# Shaping a minibinder around an acetyltransferase's tryptophan

A tryptophan offers its broad aromatic ring from a helix of the target, an N-acetyltransferase domain-containing protein from Mesorhizobium. Around it lie arginines, acidic residues and aromatic loops, against which an 84-residue minibinder was modelled. All structures and binding effects described here were computed, and none was measured in a laboratory.

Target sequence: MGGSAATGYVLKRLRPTAQGFDRLKEESRQEGYWMLVRLADGWASGRNIFRKRGEVLFGAWHGDELVGVCGLNIDPYFDDRGQGRVRHLFVSAPHRRKGVGRMLVETVIDRARDYFAVLNTRAPKEAFGFYEGLGFKRMEGEEFVTHRVAFGTGG

Starting binder: MSKFTKKELEKLMKLFYEYLKELAKKDPELIKKLEKIKKQKDLDKLMNAISKLPDKENPKQYYKLKKKAEKFASKSEIEKMFQD

Folding the sequences together gives this model.
């Protein structure tokens, strides 16, 4: 049963104006994270509404409660539309270690495969195992990327 | 259970204010916000101002800011603050 899907969670496209997003944003801030603040600000200003080719913003719901967020952008650290980046991954504390983060990132990988040559992330050390378990490879000597998935020709 | 000591906060405040002031030189609305935030001495408000900057226009400077901040405070807390 290793790698089983998260039970009781539904993934859908998310707008950061959705009910429950502000609660997640506040929760993330209380833990010292700022990515959901940046997500909301980018959305509100029009600077990043996830509308470019391949981009998407997903939410995870448990019943009516929004409990997780993860996005996919063209990588802003490179001038190369062939590179995507996992953005703004956050799962509400009571819902962690139940496969929600894996489900979100797997969905992002599945989409990114159709639009990008590579999918990048800059993960904190405590998340290295999580991303490596999802098939990301550790990158050495890269300023903006700790982990990457390359989408090759069929093998 | 503060995320940063008083000394760390003072160093981070100075670092982030100087970063924003350099970037705000041709943005009068941001200049006004920075001056107001400076008087309030509130690190969270400086981070809110940083969060409004476009990722794509200044990614290398933003990463440099993170690296400088790591010299003054816990790397794990700075990593959270700058998590993408």
């Amino acid at each position: 049963m290793g790698g089983s899907a998260a039970t009781g969670y539904v993934l859908k496209r998310l707008r950061p104006t959705a009910q429950g997003f502000d609660r997640l944003k506040e929760e993330s801030r209380q833990e010292g994270y700022w990515m959901l603040v940046r997500l909301a600000d980018g959305w509100a200003s029009g600077r990043n509404i996830f509308r470019k080719r391949g981009e998407v913003l997903f939410g995870a719901w448990h019943g009516d409660e929004l409990v997780g967020v993860c996005g996919l952008n063209i990588d802003p650290y490179f001038d190369d539309r062939g590179q995507g980046r996992v953005r703004h991954l956050f799962v509400s504390a009571p819902h962690r270690r139940k496969g929600v983060g894996r489900m979100l990132v797997e969905t992002v990988i599945d989409r990114a495969r159709d639009y990008f040559a590579v999918l990048n992330t800059r993960a904190p050390k405590e998340a290295f195992g999580f991303y490596e378990g999802l098939g990301f490879k550790r990158m050495e000597g890269e300023e903006f990327v700790t982990h990457r998935v390359a989408f090759g020709t069929g093998g | 259970m503060s995320k940063f000591t008083k000394k760390e906060l003072e160093k981070l405040m100075k670092l982030f204010y100087e970063y924003l002031k350099e970037l705000a030189k041709k943005d009068p609305e941001l200049i006004k916000k920075l001056e107001k935030i400076k008087k309030q001495k509130d690190l969270d408000k400086l981070m809110n101002a940083i969060s409004k900057l476009p990722d794509k226009e200044n990614p290398k400077q933003y990463y440099k800011l993170k690296k400088k901040a790591e010299k003054f405070a816990s790397k794990s807390e700075i990593e959270k603050m700058f998590q993408d």

Each variant added binder mutations to the current lead, initially the starting design, and was compared with it.

## The tryptophan and its surroundings

The first variant was K52Y/P54F/M81Q. Binder K52, in helix 3, formed a salt bridge with target D41, loop residue P54 lay against target R47, and M81, in helix 5, covered target W34. The predicted result was a large loss of binding. The salt bridge disappeared, F54 found no steady partner, and Q81 reached W34 but lost a backbone hydrogen bond to target G32. Any of these could have contributed.

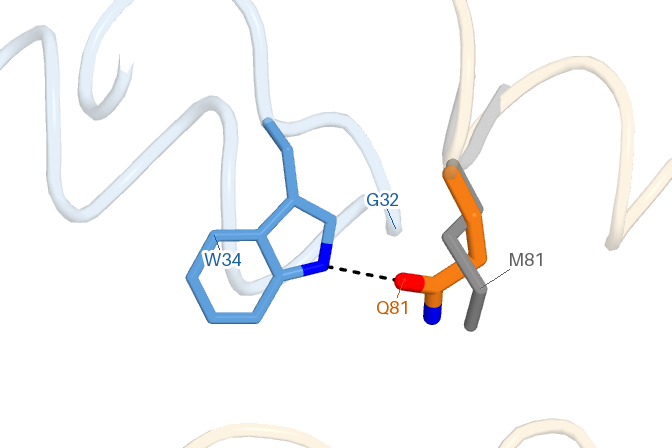
M81Q beside target G32 and W34, with the old side chain gray, the new one orange and target residues blue. Here and below, any dashes link polar atoms that lie close in one sampled model; the text goes by what most predictions agree on, which may be fewer bonds.

S51A/K52P/F82Y changed binder S51, which rested on target R38, the salt-bridging K52, and F82, whose backbone bonded to target R122. In the model, this was a major setback. The pose shifted, P52 made no lasting contact, and binder D44 and N48 left target W34, although A51 reached it. Proline lacks both lysine's charge and a backbone NH, so it may have unsettled helix 3.

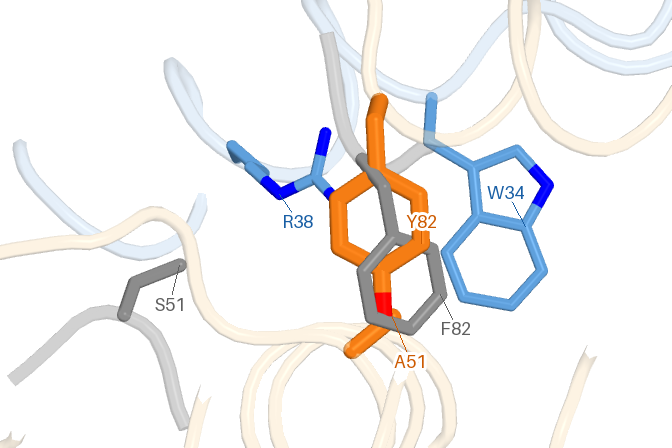
S51A and F82Y with target W34 and R38, the old binder laid onto the new pose.

In D44E/K60E/E79R, binder D44 had paired with target R29 and touched W34, K60 in helix 4 had leaned on target F144, and E79 had paired with target R122. The combination seemed inconsequential for predicted binding and was not kept. E44 preserved both contacts, while E60 only grazed F144 and R79 had no steady partner. The salt bridge at position 79 was apparently dispensable.

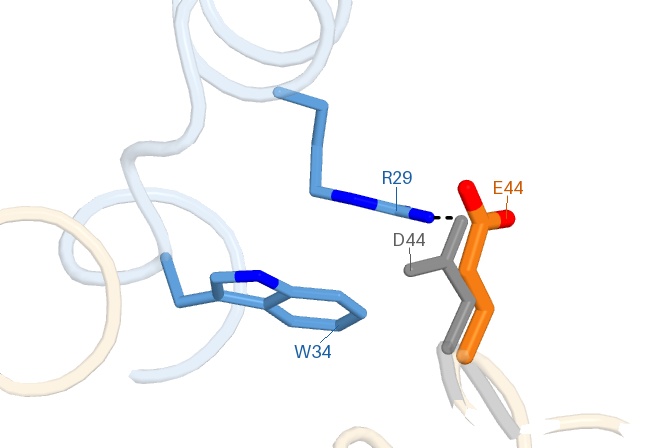
D44E with target R29 and W34.

M47Y/P59V/E79Y replaced binder M47 on target W34, P59 on target Y77, and E79 beside target R122 and P124. It appeared highly detrimental to computed binding. No reliable pose emerged, so contacts could not explain the result. A rigid tyrosine might fit against the tryptophan less readily than a flexible methionine.

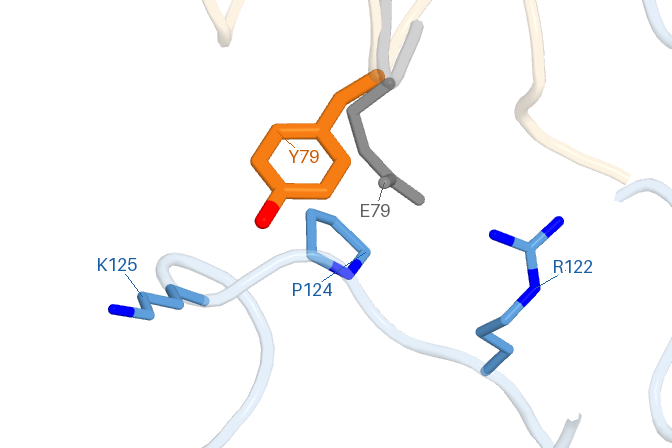
E79Y with target R122, P124 and K125.

## The binder's loop and tail

Next came D55V/P59F/K80V. Binder D55, in the loop after helix 3, paired with target R87, P59 touched target Y77, and K80 bonded to the backbone of target E31. The binding prediction was a loss. V55 lost steady contact, while F59 and V80 packed against target loops. Valine's side chain cannot donate lysine's hydrogen bond, and binder M81 also lost its backbone bonds to the target, suggesting that helix 5 sat less well.

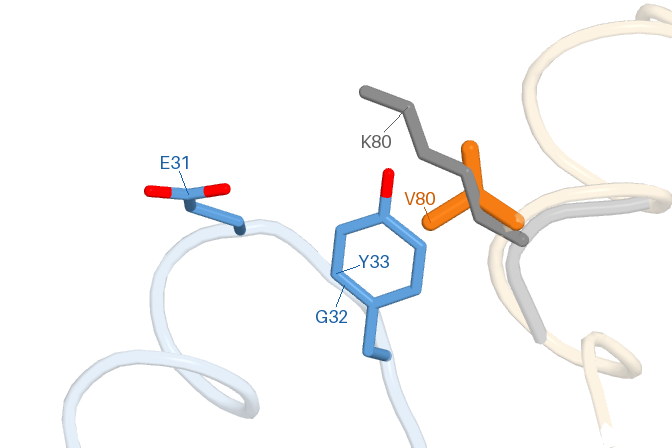
K80V with target E31, G32 and Y33.

Y62F/D84E altered binder Y62, in helix 4, which hydrogen-bonded to target R38, and the terminal D84, which paired with target R87 and bonded to the H88 backbone. This was a predicted improvement, and it became the current lead. F62 packed against R38. E84 kept the backbone bond while reaching target Y77 and R122, and binder K56 gained a salt bridge to target E55. Glutamate's extra reach may have suited this arginine-rich patch, though neither mutation was tried alone.

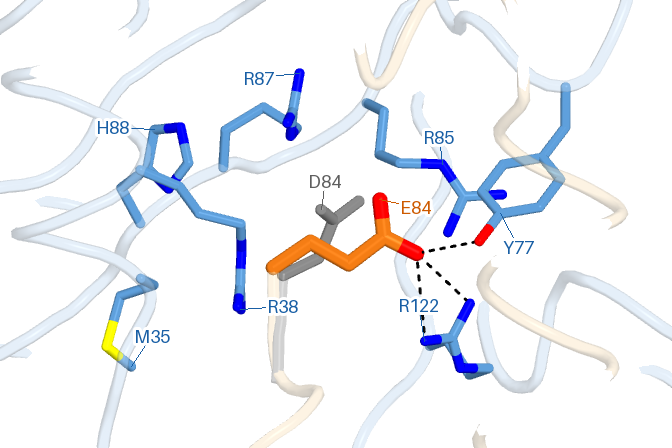
D84E among target M35, R38, Y77, R85, R87, H88 and R122.

M81Q/F82N/E84D changed binder M81 on target W34, F82, which now only brushed target R38 and R122, and the newly placed E84. It seemed strongly unfavorable to modelled binding, and no dependable pose was found. Aspartate at 84 had been compatible with the starting pose, so suspicion fell more on the helix 5 mutations.

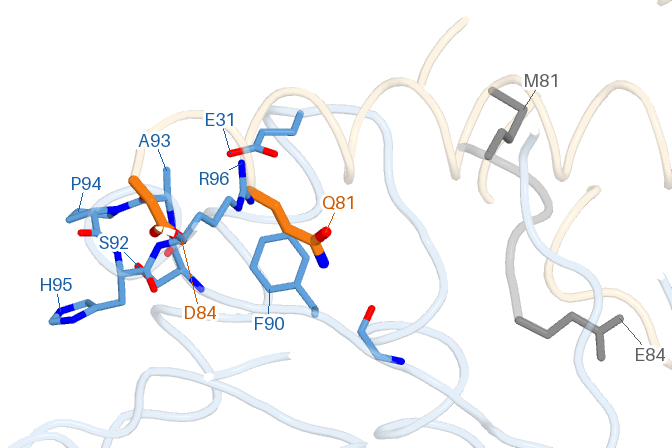
E84D and M81Q laid onto the earlier pose, with target E31, L89, F90 and nearby residues.

K3E/F62E/K80P removed binder K3 and K80, which bonded to the backbones of target Q30 and E31 respectively, and F62, which lay on target R38. It appeared very detrimental to predicted binding. The binder could not be placed with confidence, leaving the cause open. Neither glutamate nor proline can replace lysine as a donor to a backbone carbonyl.

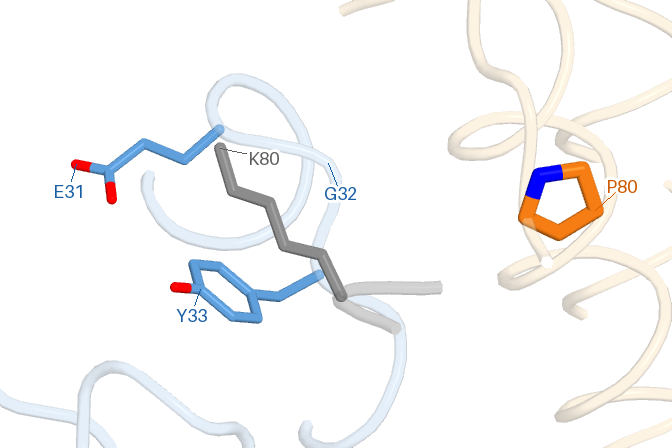
K80P laid onto the earlier pose, with target E31, G32 and Y33.

S51K/K80L/E84H replaced binder S51 against target R38, K80 at target E31 and Y33, and E84 at target Y77 and R122. The computed outcome was a steep loss, without a trustworthy pose. Adding a positive charge and removing a negative one near target arginines may have been costly.

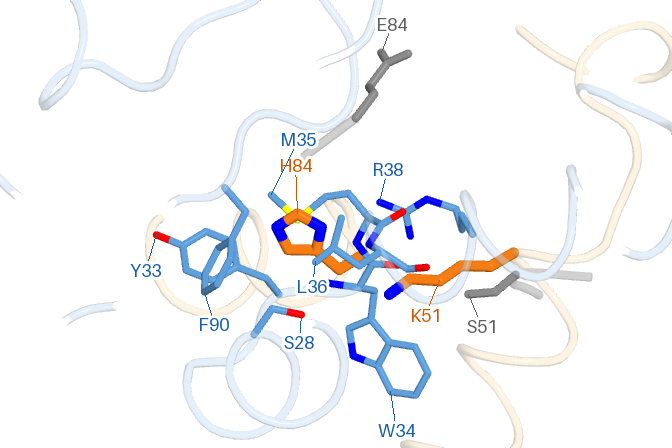
E84H and S51K laid onto the earlier pose, with target Y33, W34, R38, F90 and nearby residues.

## Helix 4 and the target's aromatic loops

P59L/F82Y changed binder P59, on target P76 and Y77, and the lightly engaged F82. It was a setback for predicted binding. L59 kept the same partners and Y82 made a backbone bond to target R122, but the binder's loop lost its salt bridges to target R87 and E55, gaining another to target D79. A bulkier residue at 59 may have displaced that loop.

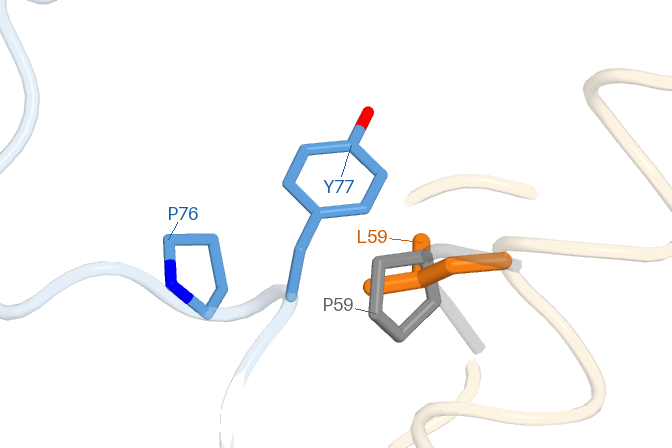
P59L with target P76 and Y77.

In S51T/Y63R/M81L, binder S51 had touched target R38, Y63 had spanned target R122, E143 and F144, and M81 had covered target W34. The set seemed markedly unfavorable to modelled binding. T51 gained contacts, including a hydrogen bond to target D41, but L81 left W34 and R63 retained only E143, through packing and a salt bridge. The new polar contacts probably could not repay the lost packing on aromatic rings.

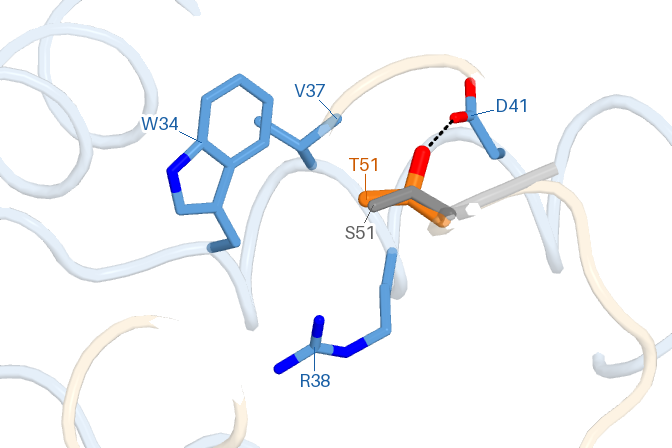
S51T with target W34, V37, R38 and D41.

D55Y/Y63R removed the binder aspartate paired with target R87 and the same broadly packed tyrosine. It appeared detrimental to computed binding. Y55 had no steady partner, and R63 only formed a salt bridge with target E143. The recurring loss suggested that this surface preferred a ring at 63, though Y63R was never isolated.

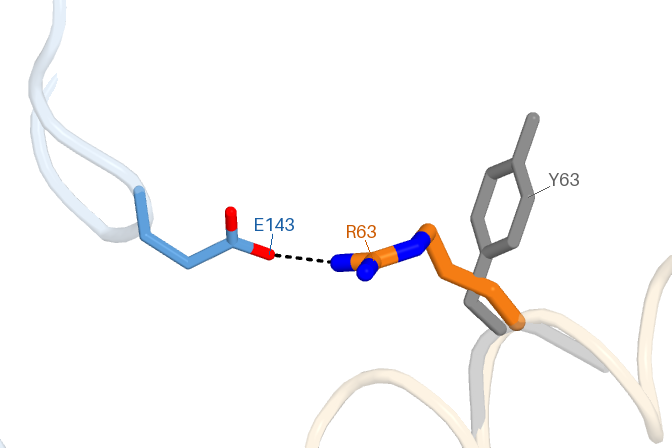
Y63R with target E143, the old binder laid onto the new pose.

K56N/K60Y changed binder K56, which paired with target E55 but sat near the like-charged target K52, and K60, on target F144. The prediction was essentially no change, so the current lead stayed. N56 lost steady contact and Y60 kept the packing on F144. Losing an attraction and a repulsion together may have roughly balanced out.

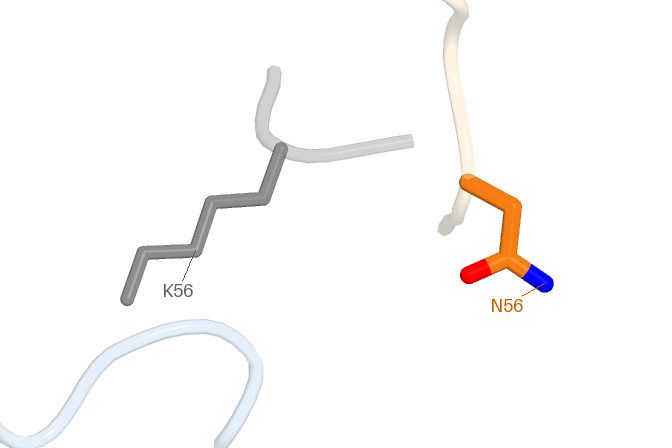
K56N, with the old binder laid onto the new pose and no target residue close enough to draw.

## The charged rim

D44Y/F82A replaced binder D44, at target R29 and W34, and F82, which had little target contact. This was a severe setback in the model, with no credible pose. Tyrosine could not keep the salt bridge that glutamate had preserved at 44, and F82 may have supported the binder's own fold.

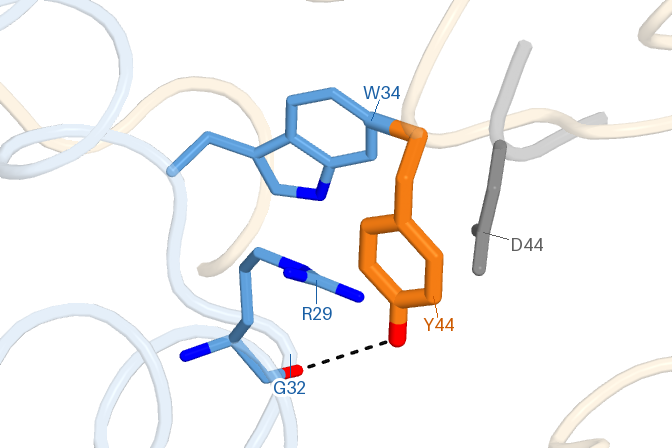
D44Y with target R29, G32 and W34.

K56Y/E79K/K80N altered binder K56 at target E55, E79 on target P124, and K80 at target E31 and Y33. It seemed unfavorable to predicted binding. Y56 moved to target R38, K79 paired with target E126, and N80 kept the bond to E31, while binder K3 and D55 lost their polar contacts. These exchanges did not point to a single cause.

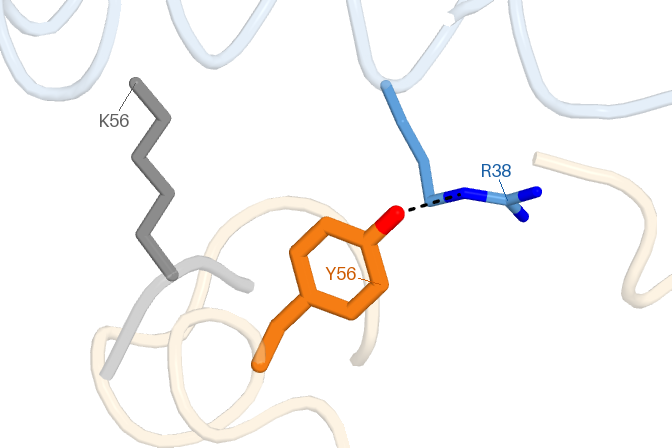
K56Y with target R38, the old binder laid onto the new pose.

P54G/D55G/P59A changed binder P54 on target R47, D55 paired with target R87, and P59 on target P76 and Y77. It appeared beneficial to computed binding and became the current lead. G54 made a backbone bond to R47, G55 barely engaged the target, and A59 kept its packing. Binder S51 gained a hydrogen bond to target D41, and K60 reached Y77. Smaller residues and a more flexible loop may have let the flanking helices settle, even without the D55 salt bridge.

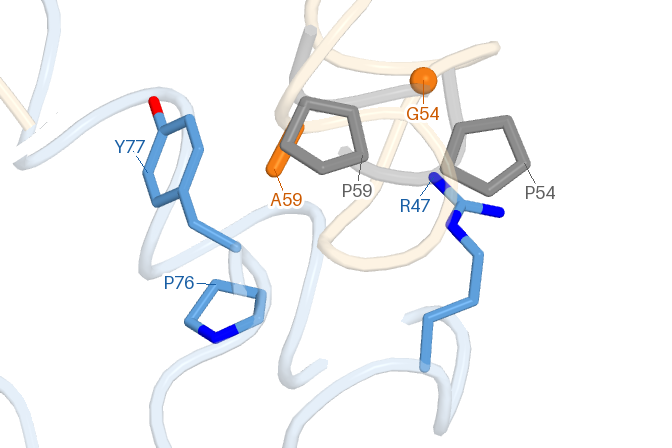
P59A and P54G with target R47, P76 and Y77.

## The interface as a whole

The best design by prediction carried P54G/D55G/P59A/Y62F/D84E and had a confidently modelled interface.

Final binder: MSKFTKKELEKLMKLFYEYLKELAKKDPELIKKLEKIKKQKDLDKLMNAISKLGGKENAKQFYKLKKKAEKFASKSEIEKMFQE

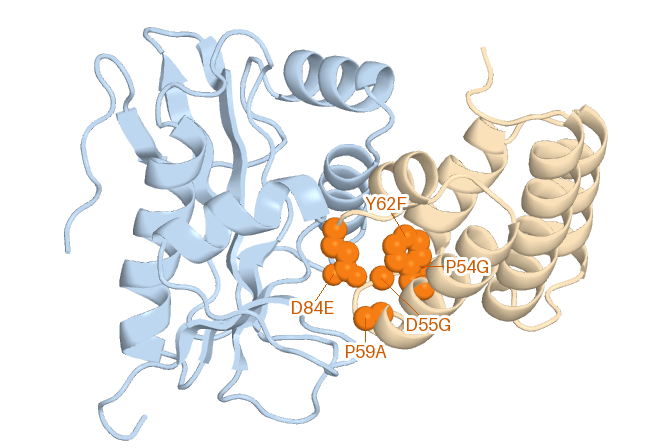
The final complex, with the target pale blue, the binder pale orange and side chains that differ from the start as orange spheres.

Because mutations came in groups, the preferences at individual positions remain inferences. The predictions favored covering target W34 with binder M47, N48 and M81, flanked by an acid at 44 for target R29 and a lysine at 52 for target D41. They favored aromatic rings at binder 62 and 63, against target R38 and the R122/E143/F144 patch. At the tail, binder K80 bonded to the target E31 backbone, Q83 packed on target Y33, M35 and P124, and a glutamate at 84 reached target Y77, R87 and R122.

Small residues were favored at binder 54, 55 and 59, where every variant with a bulkier replacement fared worse. The predictions also argued against arginine at 63 and against replacing binder S51, K52, K80, M81 or F82. Positions 56, 60 and 79 tolerated some changes, and a new salt bridge alone was no assurance of better predicted binding.